User: A leucine on a strand of the hydrogenase maturation factor HypA offers its backbone to a nanobody's CDR3 loop. What holds the pair together?

The target, HypA from unclassified Deltaproteobacteria: MHEVSLAIEIVRTIVDAATANGALRVESAEIELGDLTCVDPETLRFAFEVARKDTVAANCVLHIHPVALVVRCAACGFEGAQSREELFCPDCEQSSLSILKGRELRVLSIEVEDLQDA

The starting nanobody, numbered sequentially along its chain: QVQLVESGGGPVEAGGSLRLSCAASGRTLSKYSVAWFRQAPGKEREFLSVLYYGSKTPSIADSVKGRFTMSRDPAKITVYLQMNGLKPEDTAVYYCAASSGGTLFLYISPGGKFDWGQGTQVTVSS

Predicted complex (target, then binder):
């Protein structure tokens, strides 16, 4: 499953960052999830809860920030949010759209406690 | 939650300098990572600089490197953004953003875990 593979990678990223900074426990993580990834947030969260077991992230709450698809029309300079199903510029109806945002899938930050000071 | 207040914005001529300030209501920023962002009309918030909790050296975005610098006052009450060589393209609302020292950043973006100020307008005329 696409979401399962992503969840495993997200957990690895979180654990690596925590370990590199001497953290013994991760409380939460903030991620960006772009519209064009076509990833279902609830399926991803469920897969994350399975993948986090037996790691420093075992109790980590995953906060998912959606990122809307934003396009630019090369023909007329339109720039704006748009549905994945919309193939044409709303202003000039040309099909020369480039993607500015919406492909994101990354961990922004983690919140840690008990930095080896228990 | 920390309440942030930006100040020092205003009109300035191209080539001029301006220093923005950010302070927290009723507390110091000594245990916070602090970042500056800006937003021009109709554009997305753009990262400018960050000074991580415990660091003395700011990270500055390439787009403003060499013109903008960031510092803390010795008492760590106020964080500054020094802007030199201002251009009309720098016209924007400038935002201070803060995050506690327990937050470890892997990527700095407007969607990050920050408490935000209300912003201060900078207008650069030619």
């Amino acid at each position: 499953m696409h979401e399962v593979s992503l969840a495993i990678e997200i957990v690895r990223t979180i654990v690596d960052a925590a370990t590199a900074n001497g953290a013994l426990r991760v409380e939460s993580a903030e991620i960006e999830l772009g519209d064009l990834t076509c990833v279902d947030p609830e399926t991803l969260r469920f897969a994350f809860e399975v993948a986090r077991k037996d790691t420093v992230a075992a109790n980590c709450v995953l906060h998912i920030h959606p990122v809307a698809l934003v396009v630019r029309c090369a023909a007329c300079g339109f720039e704006g949010a748009q549905s994945r199903e919309e193939l044409f510029c709303p202003d000039c109806e040309q099909s020369s759209l480039s993607i500015l945002k919406g492909r994101e899938l990354r961990v922004l930050s983690i919140e840690v406690e008990d930095l080896q000071d228990a | 939650q920390v309440q942030l207040v930006e100040s020092g914005g205003g009109p300035v001529e191209a080539g001029g300098s301006l220093r923005l300030s950010c302070a927290a209501s009723g507390r110091t920023l000594s245990k916070y990572s602090v970042a500056w962002f800006r937003q021009a009309p109709g554009k997305e918030r753009e990262f400018l600089s960050v000074l991580y909790y415990g660091s003395k050296t700011p990270s500055i975005a390439d787009s403003v490197k060499g013109r903008f610098t960031m510092s803390r006052d010795p008492a760590k009450i106020t964080v500054y953004l020094q802007m030199n060589g201002l251009k009309p393209e720098d016209t924007a609302v400038y935002y201070c953003a803060a995050s506690s020292g327990g937050t470890l950043f892997l990527y700095i973006s407007p969607g990050g875990k920050f408490d935000w100020g209300q912003g201060t307008q900078v207008t650069v005329s030619s």

Advisor: CDR3 runs alongside that strand, pairing backbones with target L108, I110 and V112. The complexes are computer models, so every structure and outcome is predicted, not measured. Each mutant is compared with the template, the best design so far, and its edits carry forward only if it comes out ahead.

User: Binder I108 has no lasting contact with HypA. What does I108G do?

Advisor: It comes out far behind in the prediction, with no reliable placement on the target. Contacts don't explain this; glycine may leave the loop too flexible.

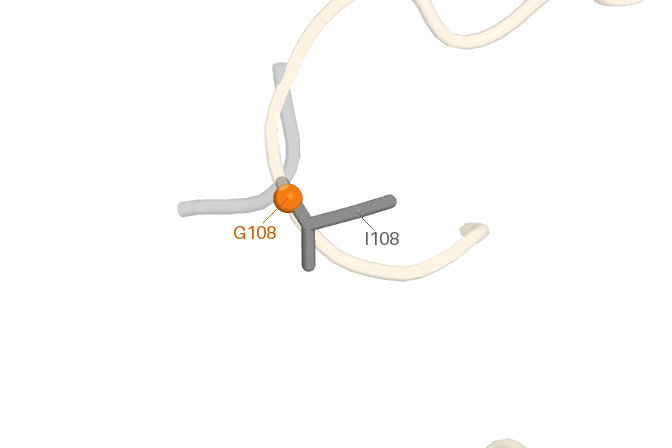
I108G, with no target residue near enough to draw; close-ups show old side chains in gray, new ones in orange and target residues in blue. The close-ups each come from a single predicted structure, whose polar contacts are dashed; the discussion ignores those that don't recur across predictions.

User: Binder G102 pairs with target V112's backbone, and binder S109 hydrogen-bonds to target E32. What about G102R+S109K?

Advisor: Predicted binding is essentially unchanged, so the template stays. R102 keeps the backbone bond and K109 forms a salt bridge with E32, for no net gain.

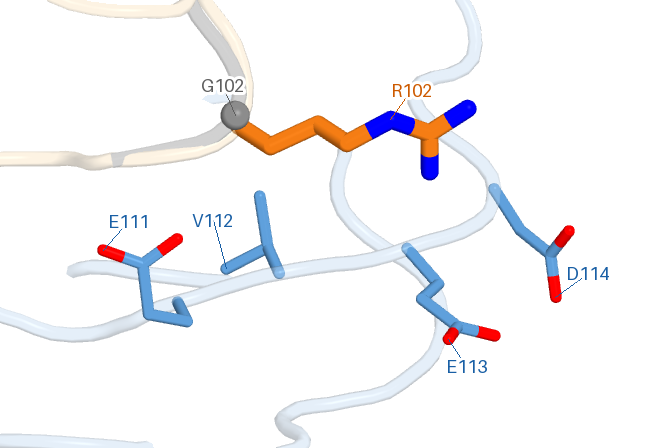
G102R beside target E111, V112, E113 and D114.

User: And T103K, where the threonine hydrogen-bonds to target E111?

Advisor: By the model, it is far less likely to bind, and its position is uncertain. Despite its complementary charge, lysine may suit the paired strand less than a beta-branched residue does.

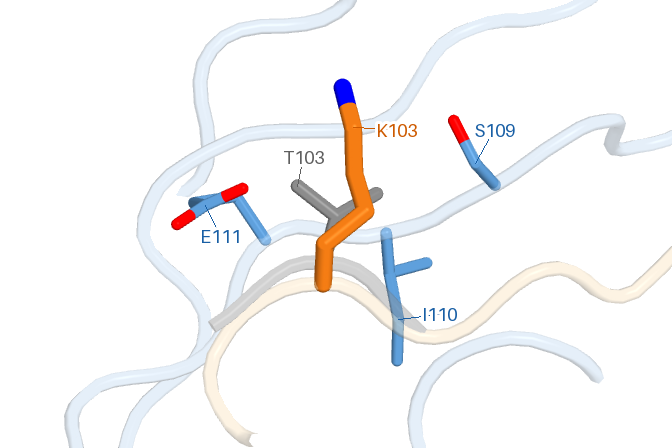
T103K near target S109, I110 and E111.

User: What if G102R comes alone, at that backbone contact with target V112?

Advisor: It is predicted to bind better and becomes the template. The arginine retains the pairing, bonds further to V112's backbone, forms a salt bridge with target E27 and touches target D114. Positive charge probably suits this acidic patch, and S109K apparently offsets the benefit in the earlier mutant.

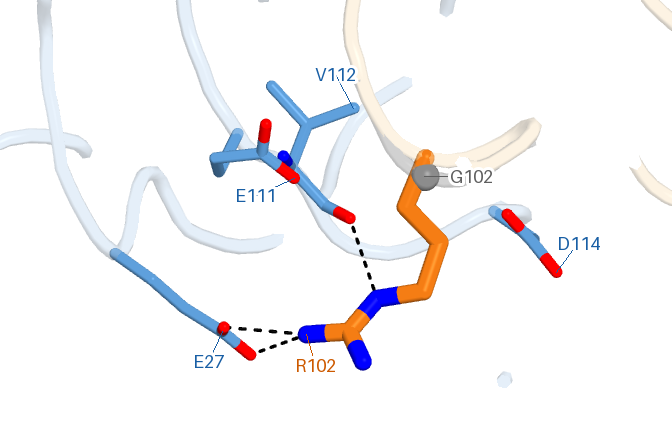
G102R with target E27, E111, V112 and D114.

User: Neither binder Y53, in CDR2, nor binder I108 steadily touches HypA. How does Y53R+I108G fare?

Advisor: The prediction puts it far behind, without a dependable complex. I108G does that alone, so this says little about Y53R.

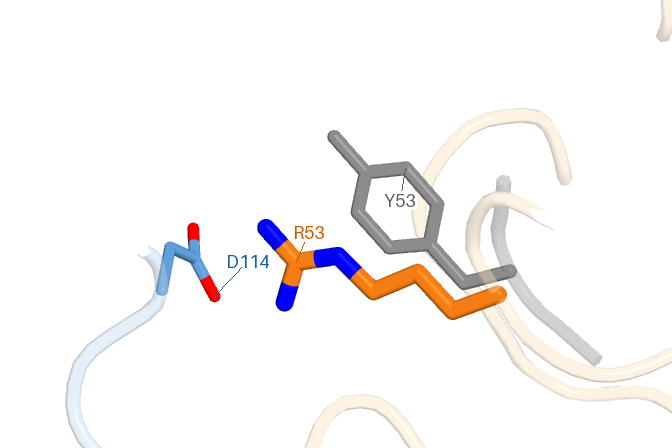
Y53R near target D114, with the mutant laid onto the template's pose.

User: Binder L104 rests against target N21, I110 and V112, and binder L106 against target A17 and V107. What of L104Y+L106D?

Advisor: Predicted binding is much worse, and no clear arrangement emerges. Tyrosine may be too bulky, or aspartate costly to bury against nonpolar residues; either could be responsible.

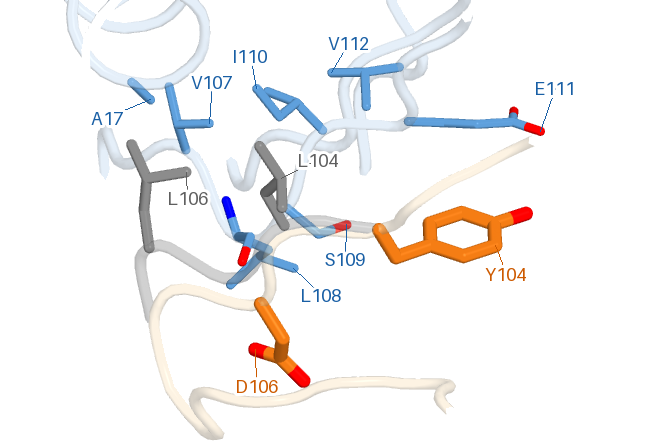
L104Y+L106D with target A17 and V107 through V112.

User: How about Y53R alone, replacing that noncontacting tyrosine?

Advisor: It comes out behind in the prediction. The arginine finds no steady partner either, so the contacts leave the loss unexplained.

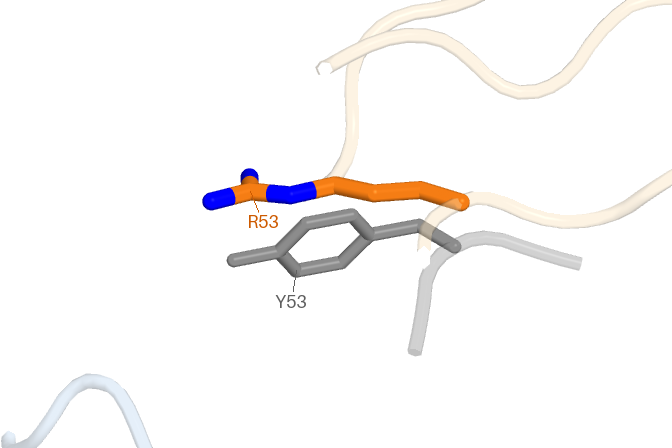
Y53R, with no target residue close enough to show.

User: Binder S99 makes no steady contact, while binder Y107 lies against target R106 and L108. What does S99A+Y107N give?

Advisor: A design more likely to bind, by the model, so both edits join G102R in the template. N107 preserves the tyrosine's contacts and adds a hydrogen bond to target V107's backbone, while binder S109 now touches target L108. The smaller amide may fit the strand more closely, though A99, still without a contact, could contribute indirectly.

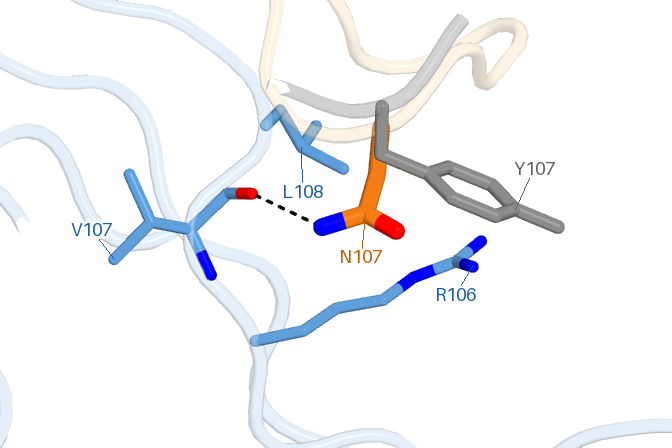
Y107N alongside target R106, V107 and L108.

User: N107D+K113Y changes that asparagine and a binder lysine lying against target E30 and E111. What happens?

Advisor: It falls far behind in the prediction. D107 gains a salt bridge with target R106 but loses the bond to target V107. Y113 touches only E30, and binder S109 lets go of target E32 and L108. The new bridge seemingly cannot repay these losses, though the edits aren't separated.

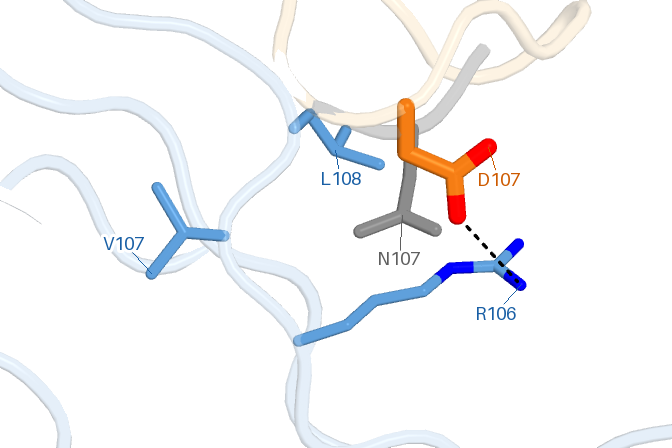
N107D with target R106, V107 and L108.

User: Binder R102 bridges to target E27, and binder G112 only grazes target L108. What about R102L+G112Y?

Advisor: This mutant is predicted to bind much worse. Y112 reaches target E30, H65 and L108, and L102 still pairs with target V112, but the E27 bridge and binder S109's contacts vanish. Those polar links may matter more than the added packing.

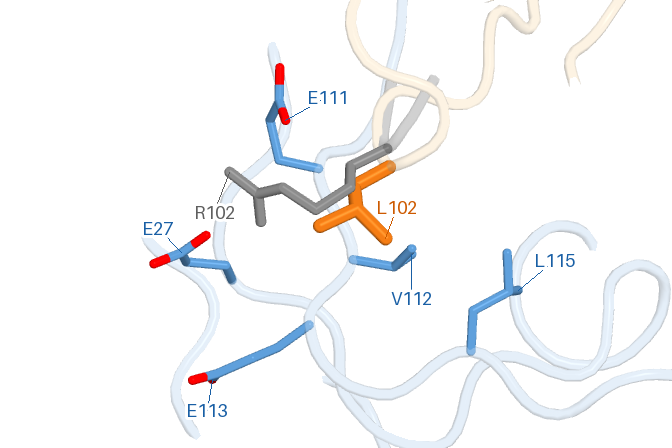
R102L near target E27, E111 and V112.

User: And Y53R on the present template, where the tyrosine still lacks a steady partner?

Advisor: The model rates it less likely to bind. The arginine merely brushes target D117, which explains little; perhaps tyrosine supports the nanobody's own structure.

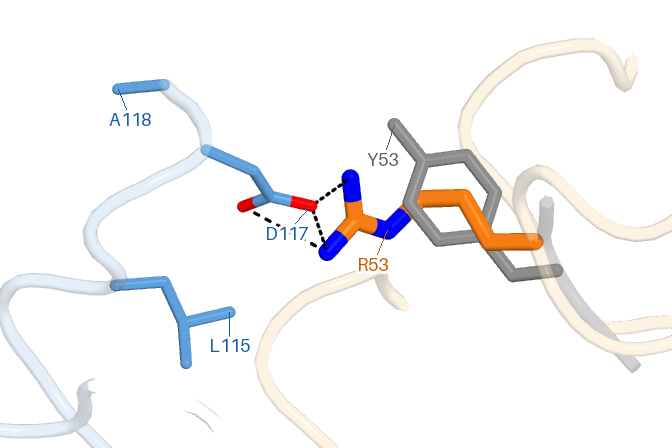
Y53R near target L115, D117 and A118.

User: Binder T103 bonds to target E111, and binder L106 meets target A17 and V107. How does T103S+L106K do?

Advisor: It lands far behind in the prediction, with no trustworthy placement. Serine loses the branching that favors strands, and lysine brings charge to a nonpolar patch. Either might hurt.

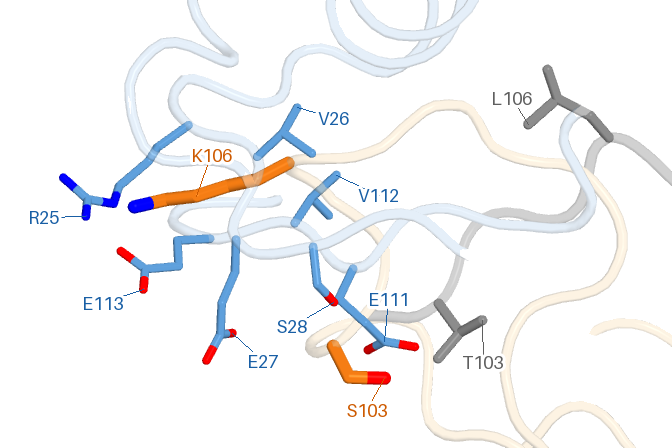
T103S+L106K laid onto the template's pose, with target residues including E27, S28, E111 and V112.

User: What about R102I+K113E, replacing the arginine at target E27 and the lysine beside target E30 and E111?

Advisor: Binding is far less likely, by the model, which settles on no arrangement. Removing positive charges and adding a negative one probably sits badly with these glutamates.

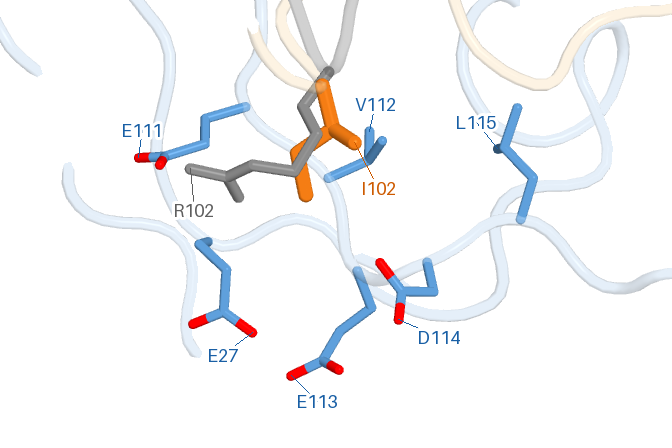
R102I beside target E27 and E111 through L115.

User: Binder F105 leans on target S109. What does F105P do?

Advisor: It is predicted to bind far worse. Proline only skims target L108 and S109. Binder K113 gains a bridge to target E30, but binder N107 loses its bond to target V107 and binder S109 loses its contacts. Proline's ring likely distorts the paired strand.

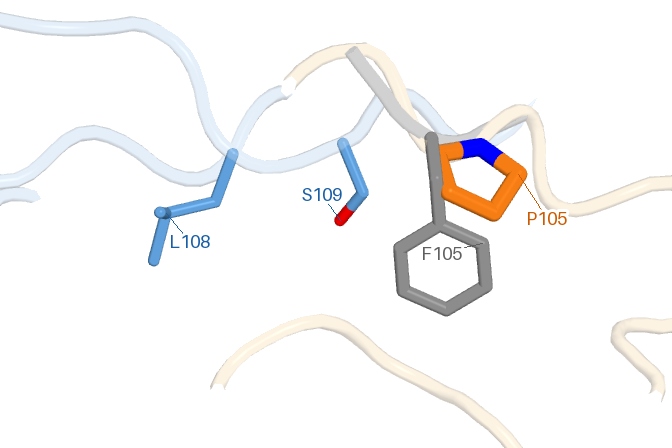
F105P against target L108 and S109.

User: R102I+L104T changes the partner of target E27 and the leucine against target N21, I110 and V112. What is the result?

Advisor: It trails far behind in the prediction, lacking a convincing complex. Losing the salt bridge, shrinking the nonpolar contact, or both could account for it.

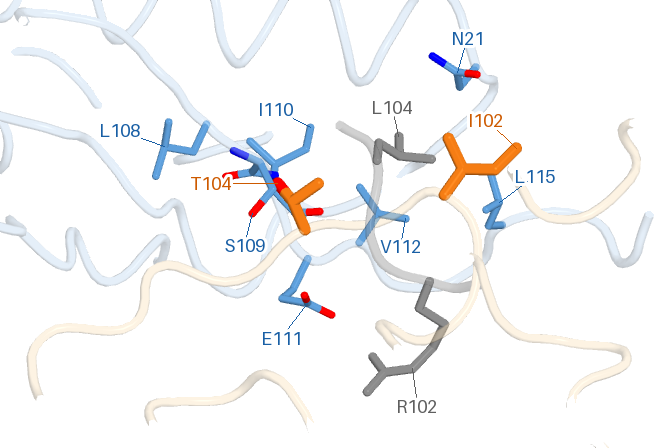
R102I+L104T laid onto the template's pose, near target N21, I110, E111 and V112.

User: And T103I+L104I, at that same leucine and the threonine bonded to target E111?

Advisor: It comes out ahead in the prediction and becomes the template. I103 touches E111 without the hydrogen bond, I104 keeps the leucine's contacts, and binder R102 and K113 both gain salt bridges to E111. Beta-branched isoleucines may steady the strand, though neither edit can be credited alone.

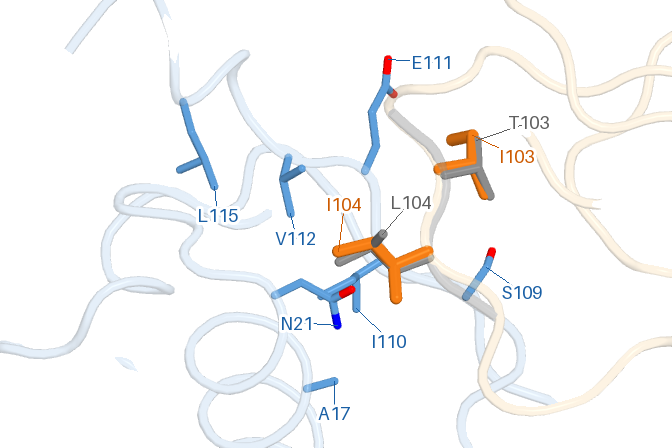
T103I+L104I with target A17, N21 and S109 through V112.

User: Which design is best overall?

Advisor: The one carrying S99A+G102R+T103I+L104I+Y107N, predicted to bind far better than the start, with a confidently modelled interface.

Its sequence: QVQLVESGGGPVEAGGSLRLSCAASGRTLSKYSVAWFRQAPGKEREFLSVLYYGSKTPSIADSVKGRFTMSRDPAKITVYLQMNGLKPEDTAVYYCAAASGRIIFLNISPGGKFDWGQGTQVTVSS

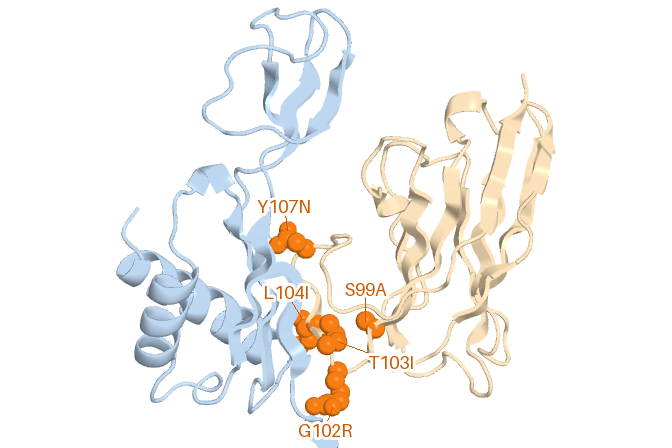
The final complex, with HypA pale blue, the nanobody pale orange and side chains that differ from the start as orange spheres.

User: What does this target want from a binder?

Advisor: The predictions favor a CDR3 that pairs with the target strand from L108 to V112, with nonpolar side chains at binder positions 103 to 106. Around that core, they favor arginine at 102 and lysine at 113 facing target E27, E30 and E111. Small, neutral hydrogen-bonding residues appear to suit binder 107 and 109, reaching target V107's backbone and E32. In the framework, binder K43 and E44 add salt bridges to target E79 and K101, respectively.

They disfavor lysine at binder 103, proline at 105, glycine at 108 and arginine at 53, although the last two positions make no steady contact. Charge at 106 and loss of the positive residues at 102 or 113 also look unfavorable, but that evidence comes only from combined edits.